The target is the putative hemin import ATP-binding protein HrtA from Bacilli.

Target sequence: MQSIIECTNLKKIYQNGETENKVLNNINLIVEQGDFISIMGTSGVGKSTLINILGLIDSDFEGAYRFNHAVVKEMNDDELSEYRNNYIGFIFQNFNLIDEYNVKENILLPFLYTSRKSSANKINELAKKMNIFDKLSEYPPNLSGGQKQRVAIMRALINQPQVIIADEPTGSLDEETRDEILDILVQLNKEGKTIILVTHDPKVANKSSKILEIKEGQLMEKLG

Starting minibinder sequence: MDKKLKKIGEKYAKKLAKKTGDTKYLKEFEKAKKPHTLHMLVLQVMELIKKGGNPDFLMNFFK

Folding the sequences together gives this model.
Amino acid sequence: MQSIIECTNLKKIYQNGETENKVLNNINLIVEQGDFISIMGTSGVGKSTLINILGLIDSDFEGAYRFNHAVVKEMNDDELSEYRNNYIGFIFQNFNLIDEYNVKENILLPFLYTSRKSSANKINELAKKMNIFDKLSEYPPNLSGGQKQRVAIMRALINQPQVIIADEPTGSLDEETRDEILDILVQLNKEGKTIILVTHDPKVANKSSKILEIKEGQLMEKLG
Amino acid sequence: MDKKLKKIGEKYAKKLAKKTGDTKYLKEFEKAKKPHTLHMLVLQVMELIKKGGNPDFLMNFFK
Repeated sequence: MQSIIECTNLKKIYQNGETENKVLNNINLIVEQGDFISIMGTSGVGKSTLINILGLIDSDFEGAYRFNHAVVKEMNDDELSEYRNNYIGFIFQNFNLIDEYNVKENILLPFLYTSRKSSANKINELAKKMNIFDKLSEYPPNLSGGQKQRVAIMRALINQPQVIIADEPTGSLDEETRDEILDILVQLNKEGKTIILVTHDPKVANKSSKILEIKEGQLMEKLG
Repeated sequence: MDKKLKKIGEKYAKKLAKKTGDTKYLKEFEKAKKPHTLHMLVLQVMELIKKGGNPDFLMNFFK
């Protein structure tokens, strides 16, 4: 079995004074290498909370979580940061490119702070594939939304992650640009990347191999 | 490089606090010791600014 992510009875509770909200309540999930999984649900249902836990951003949860066979709750902050930077790529709905850095700097920023190495030729080859090579010295405000998301995908890929977590990756894009970005994700999965995609849009979710729904704090397979 | 990214993060944390009232991240950039932790923290704050706060928390507490 080639599992990358194993969650058992995962729970997350938010408190506001004396009020509790069990945003995640008994989440069970196995993600295998090469999977393409979509998680659907409405805003505020727990999608952001779940991907923050899966992405090793939030380690304050109940239950069991193993990432790449390592027990997440036993990791210290240094180990969490190392695993996150080396093994997980993040793609955001609103790109989250840093306007003070040019395109090349945005793509390389995760790499510059890791002990792993890659060559400048690798970034140039990827930029040509992504049709962004002529923009490497440009700044984010000069890019279209599709170009911004291509840059964000390159940033997510630069450390050669095992898992890509995409949070509404086409939610800020028009329909034609959305389809182009989704085709890139499909191709990455065909090349062996594991993808976890959260979305509210069934057309986006239908690009994945398995669709799950988060509802009332629980995660269930969505029947076709 | 760390100092520039930290200043950018502190700017965004102030913007988040002004927009949403969430002051949690003002202290987080003082605590961040690792450059890649700092980078991820900047991206998280940027996302929260664009979403207007954490939707899982806000929607469930009647903001």

All structures and binding outcomes here are computed predictions, not measurements.

## Mutant 1: near both ends

Does the binder variant p.Met1Trp/p.Asn60Gln hold HrtA more tightly than the starting design, our first baseline?

Prediction: No, about as tightly. Residue 1 trades target Tyr101 for Glu105, Leu109 and Leu112. In helix 4, binder Gln60 still touches target Asn21 but loses the hydrogen bonds to it and to the Gly44 backbone. Gains and losses may cancel, and neither mutation is kept.

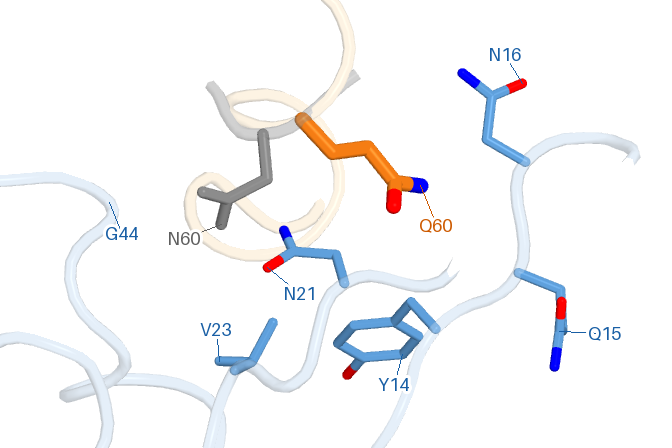
Binder p.Asn60Gln, old side chain gray and new orange, with target residues including Asn21 and Gly44 in blue. Throughout, dashed lines are the polar contacts of just the one model drawn; only those that persist from model to model count as bonds in the text.

## Mutant 2: a proline in helix 4

Would p.Pro55Tyr be a gain or a loss for binding?

Prediction: A loss. The proline only grazes target Ser43, Gly44 and Ser48. Tyrosine reaches target Val45, but neighbouring binder Asp56 exchanges target Val23 and Gly44 for Tyr14. The larger ring may disturb the local fit.

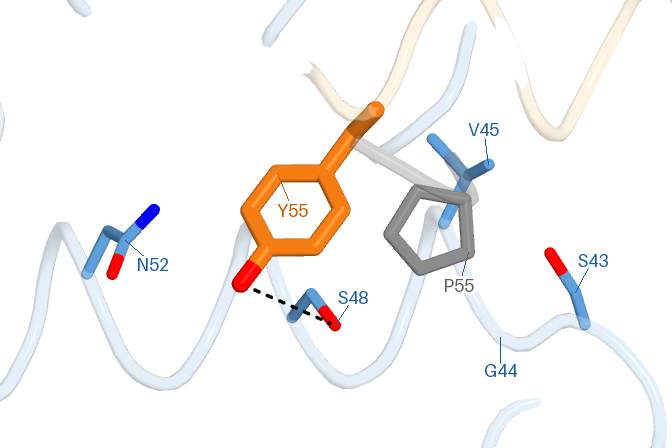
Binder p.Pro55Tyr with target Ser43, Gly44, Val45 and Ser48.

## Mutant 3: charge in helix 2

Does p.Lys27Glu raise binding?

Prediction: It does, and this becomes the baseline. Neither side chain contacts the target steadily, so no direct contact explains the gain. The binder shifts: its Leu5 backbone hydrogen-bonds to target Tyr101, its Thr37 bonds to target Arg84, and its Lys34 loses a salt bridge to target Asp78. The charge reversal may act indirectly.

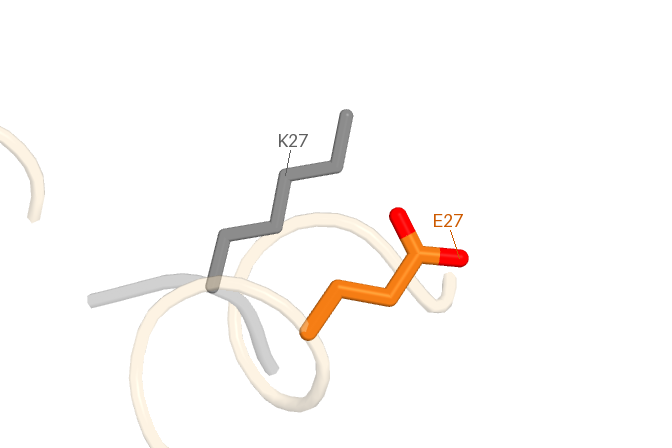
Binder p.Lys27Glu, with no target residue near enough to draw.

## Mutant 4: early helix 3

Claim: p.Thr37Tyr/p.His39Met makes a better binder than the baseline. Agree or disagree?

Prediction: Disagree; it binds far worse. Binder Thr37 hydrogen-bonds to target Ser81 and Arg84, which tyrosine merely brushes, perhaps because its hydroxyl sits much farther out. Binder Met39 keeps target Leu109 and Pro110 but loses Tyr113. Either mutation could be responsible.

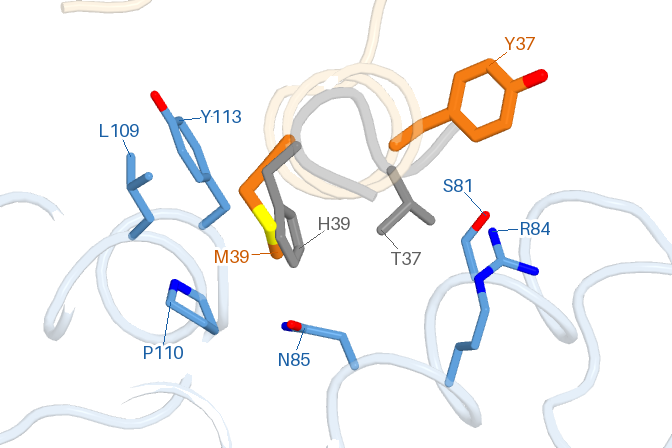
Binder p.Thr37Tyr/p.His39Met with target Ser81, Arg84, Leu109, Pro110 and Tyr113.

## Mutant 5: both ends of helix 3

Does the p.His36Asn/p.Lys50Leu variant bind more tightly than the baseline?

Prediction: No, far less tightly. In the baseline, binder His36 rests against target Asp77 and Asp78, while binder Lys50 hydrogen-bonds to target Asn96 and the Asn94 backbone. A leucine side chain cannot make those bonds, but the mutant cannot be placed reliably, so the cause is uncertain.

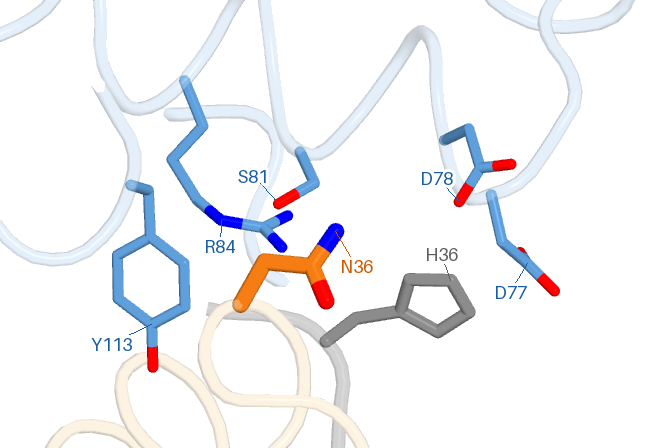
Binder p.His36Asn, overlaid on the earlier pose, with target Asp77, Asp78 and Ser81.

## Mutant 6: an isomer in helix 1

Is p.Ile8Leu a gain or a loss for binding?

Prediction: A loss. Binder Ile8 fits against target Ile98, Glu100 and Tyr101, whereas leucine misses Ile98. Since the side chains are the same size, the position of the branch probably matters.

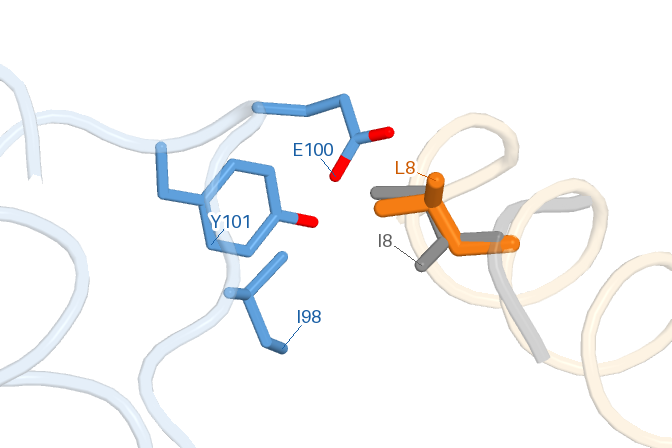
Binder p.Ile8Leu with target Ile98, Glu100 and Tyr101.

## Mutant 7: helices 3 and 4

Does p.His36Tyr/p.Asn60Ser strengthen binding?

Prediction: It doesn't; binding is flat. Residue 36 moves from target Asp77 and Asp78 to Ser81. Binder Asn60 only skims the target loop around Ser59 in this baseline, while serine hydrogen-bonds to Ser59's side chain and backbone. New bonds need not bring a net gain, and the baseline stays.

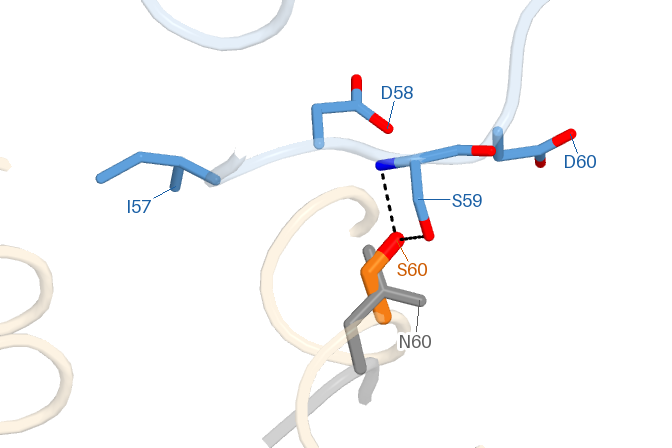
Binder p.Asn60Ser with target Ile57, Asp58, Ser59 and Asp60.

## Mutant 8: a hydroxyl in helix 1

Claim: p.Tyr12Phe improves on the baseline. Agree or disagree?

Prediction: Disagree; it's about equal. Binder Tyr12 hardly reaches target Glu100, and phenylalanine makes no lasting contact. The hydroxyl seems dispensable, but the mutation is not kept.

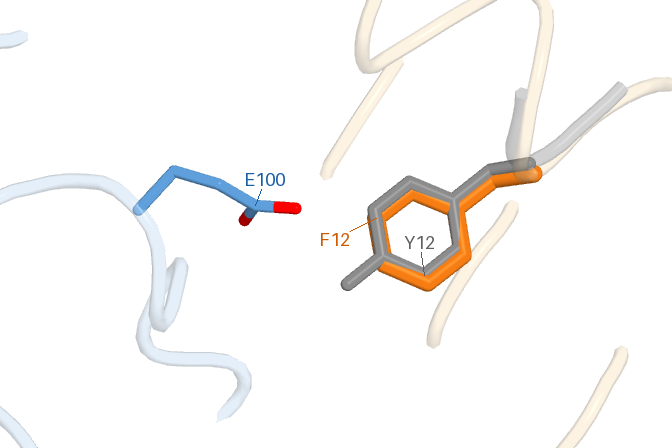
Binder p.Tyr12Phe with target Glu100.

## Mutant 9: leucines in helix 3

Does p.His39Leu/p.Met46Leu bind more tightly than the baseline?

Prediction: No, less tightly. Binder Leu39 retains target Leu109 and Pro110 but loses Tyr113, while residue 46 still meets target Asn96. The pose also moves, separating binder Phe57 from target Ile57 and Asp58. The lost packing may explain the decline, though neither mutation is tested alone.

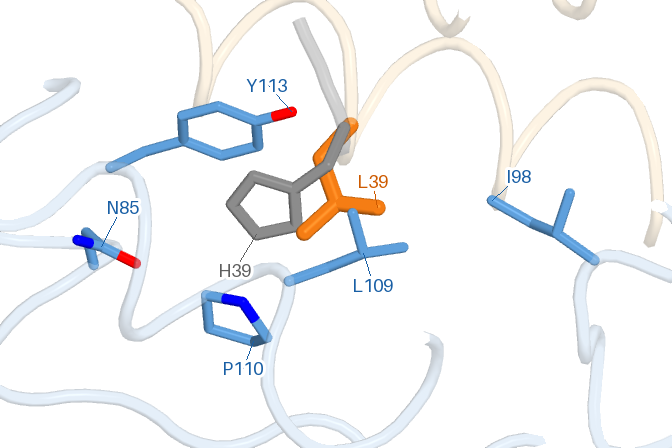
Binder p.His39Leu with target Leu109, Pro110 and Tyr113.

## Mutant 10: acidic positions

Would p.Asp2Tyr/p.Glu47Asp be a gain or a loss?

Prediction: A loss. In the binder's opening loop, residue 2 gives up its hydrogen bond to target Tyr101. In helix 3, the shorter Asp47 keeps its contacts with target Phe92 and Asn96 and remains near the like-charged Asp167. The binder shifts and its Thr37 loses hydrogen bonds to target Ser81 and Arg84; either mutation could drive this.

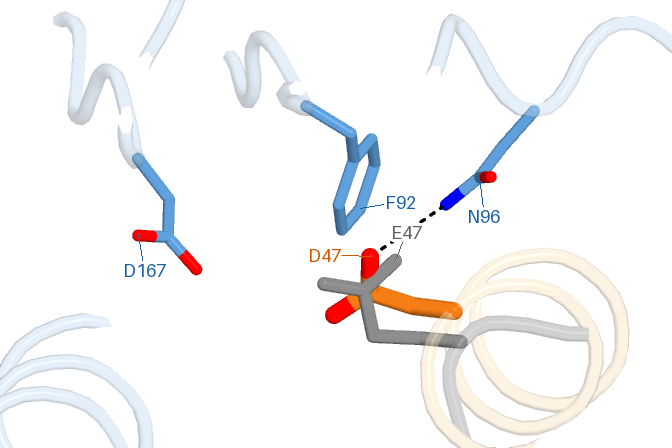
Binder p.Glu47Asp with target Phe92, Asn96 and Asp167.

## Mutant 11: phenylalanines in helices 1 and 3

Does p.Lys4Phe/p.Thr37Phe raise binding?

Prediction: It doesn't; it lowers it sharply. In the baseline, binder Lys4 hydrogen-bonds to the target's Glu100 backbone, and binder Thr37 to target Ser81 and Arg84. Phenylalanine rings cannot replace these bonds, though without a dependable pose for the mutant this explanation is tentative.

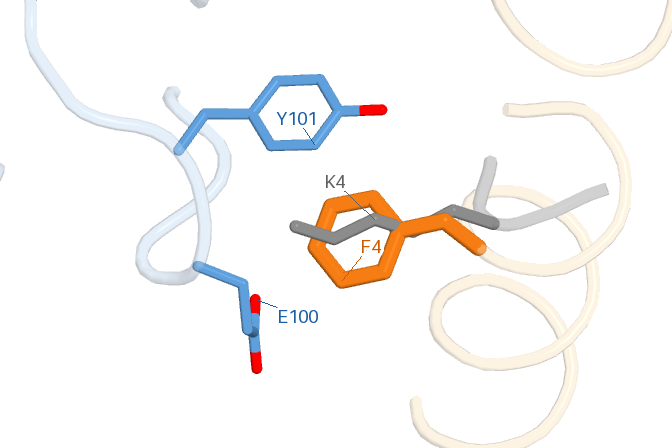
Binder p.Lys4Phe with target Glu100 and Tyr101.

## Mutant 12: a ring at position 39

Claim: the p.His39Tyr variant binds better than the baseline. Agree or disagree?

Prediction: Disagree; they are about level. Tyrosine lies against target Leu109, Pro110 and Tyr113 just as histidine does, suggesting that either ring suits this largely nonpolar patch. The baseline is unchanged.

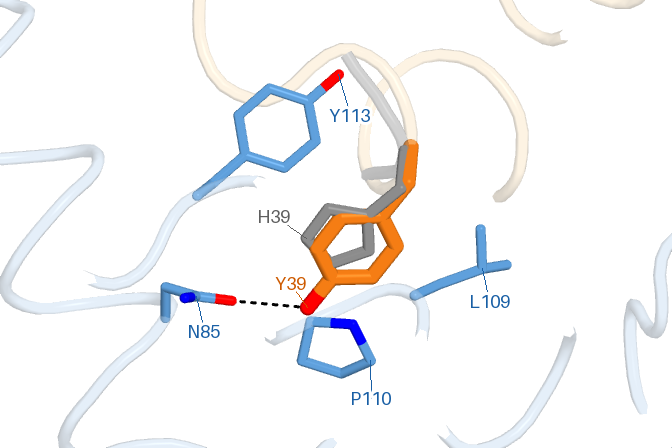
Binder p.His39Tyr with target Asn85, Leu109, Pro110 and Tyr113.

## Mutant 13: along helix 3

Does p.His39Pro/p.Gln44Met bind more tightly than the baseline?

Prediction: Yes, more tightly, and both mutations join the baseline. Binder Pro39 keeps target Leu109 and Tyr113 while releasing Pro110. Binder Met44 retains glutamine's contact with target Ile57 and adds Phe92, plausibly because a flexible nonpolar chain suits these hydrophobic residues. Elsewhere, binder Asp2 gains target Tyr113 and binder Thr37 loses its hydrogen bonds to the target. Neither mutation can be credited alone.

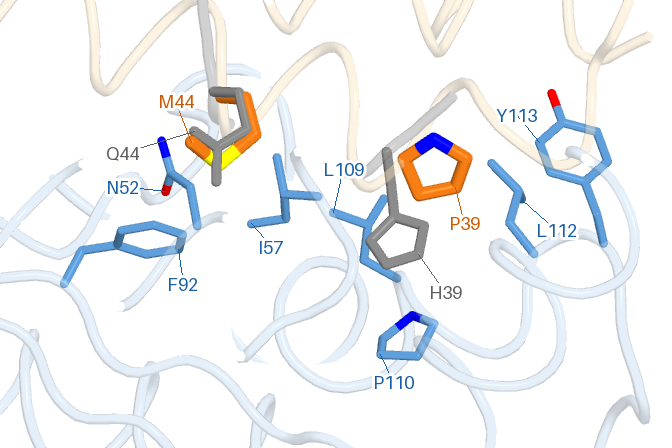
Binder p.His39Pro/p.Gln44Met with target Ile57, Phe92, Leu109 and Tyr113.

## Mutant 14: the loop before helix 3

Would p.Ala32Ser be a gain or a loss for binding?

Prediction: A large loss. Binder Ala32 has no stable contact with the target, and the mutant's placement is uncertain, so contacts offer no explanation. A polar group might unsettle the binder's own fold.

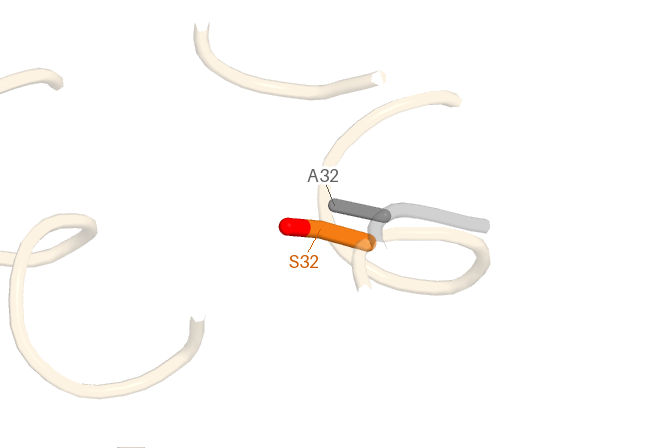
Binder p.Ala32Ser, with no target residue close enough to show.

## Mutant 15: size in helix 4

Does p.Phe57Ala increase binding?

Prediction: It doesn't; it lowers it. Binder Phe57 lies against target Ile57 and Asp58, whereas alanine reaches only Asp58. The ring probably supplies hydrophobic packing that a methyl group cannot.

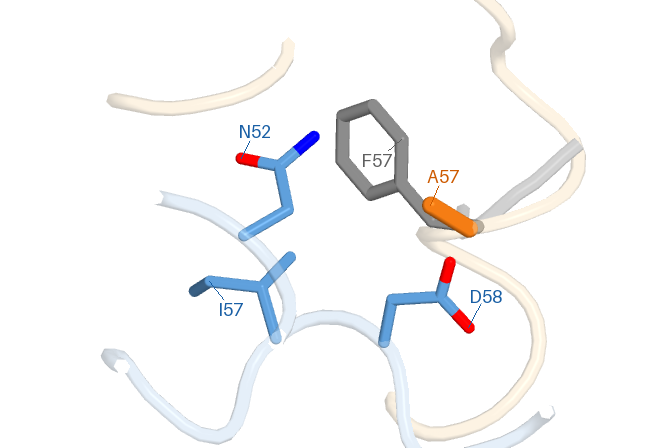
Binder p.Phe57Ala with target Asn52, Ile57 and Asp58.

## Mutant 16: branching in helix 3

Claim: p.Pro39Val/p.Leu43Thr gives a better binder than the baseline. Agree or disagree?

Prediction: Disagree; it binds worse. Binder Val39 keeps target Leu109 but loses Tyr113. Binder Thr43, shorter and more polar than leucine, still touches target Phe92 and Asn96 but loses Leu109, Arg155 and its backbone hydrogen bond to Asn96. Thinner packing at either position could contribute.

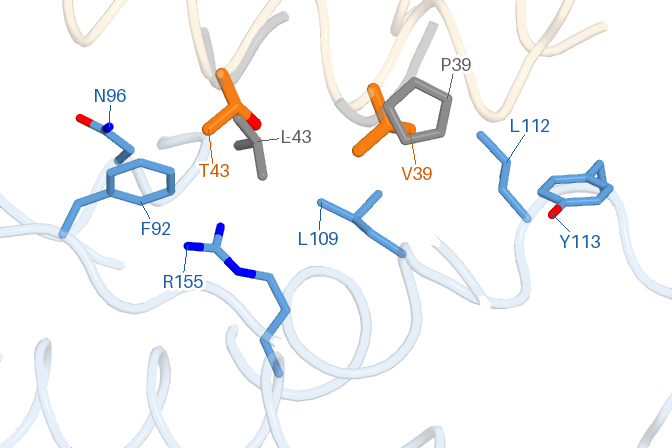
Binder p.Pro39Val/p.Leu43Thr with target Phe92, Asn96, Leu109, Tyr113 and Arg155.

## Mutant 17: charge in helix 4

Does p.Phe57Lys bind more tightly than the baseline?

Prediction: No, far less tightly. Lysine loses the ring's contacts with target Ile57 and Asp58 and finds no steady replacement. The pose shifts, and binder Phe61 leaves target Ile57 and Arg84. A charged chain appears more disruptive here than alanine's small nonpolar one.

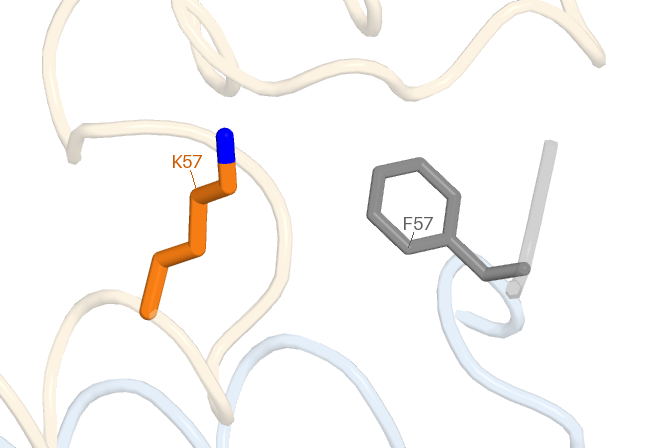
Binder p.Phe57Lys, with the old binder overlaid on the new pose and no target residue near enough to draw.

## What HrtA wants from a binder

The best design is mutant 13, carrying p.Lys27Glu/p.His39Pro/p.Gln44Met. It is predicted to bind far better than the starting design, with a confidently modelled interface.

Final sequence: MDKKLKKIGEKYAKKLAKKTGDTKYLEEFEKAKKPHTLPMLVLMVMELIKKGGNPDFLMNFFK

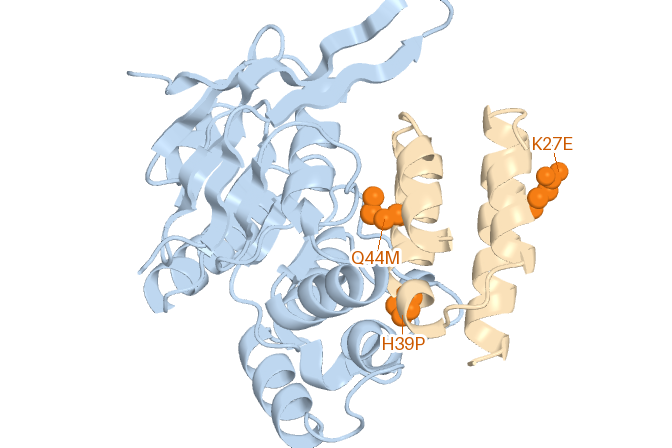
The final complex, target pale blue and binder pale orange, with the side chains changed by p.Lys27Glu/p.His39Pro/p.Gln44Met as orange spheres.

The predictions favor a nonpolar face on binder helix 3: Met40 against target Phe90, Leu43 against target Phe92 and Leu109, and Met44 against target Ile57 and Phe92. At position 39 they favor a residue that touches target Tyr113, as proline, histidine and tyrosine do. Mutants with methionine, leucine or valine there lose that contact and fare worse, though each carries another mutation.

Around this core, the models favor binder Ile8 against target Ile98 and a large hydrophobic group, Phe57, against target Ile57. Polar binder residues line the edges: Lys4 and Lys11 engage target Glu100, Glu47 and Lys50 bond to target Asn96, and Lys51 pairs with target Asp167. Away from the interface, binder Glu27 and Ala32 are preferred, for reasons the contacts do not reveal.

The predictions argue against leucine at binder position 8, serine at 32, tyrosine at 55, and alanine or lysine at 57. Less certainly, because they come from paired mutations, they also disfavor aromatic rings at 37, shorter side chains at 43 or 47, and nonpolar replacements for Lys4 or Lys50.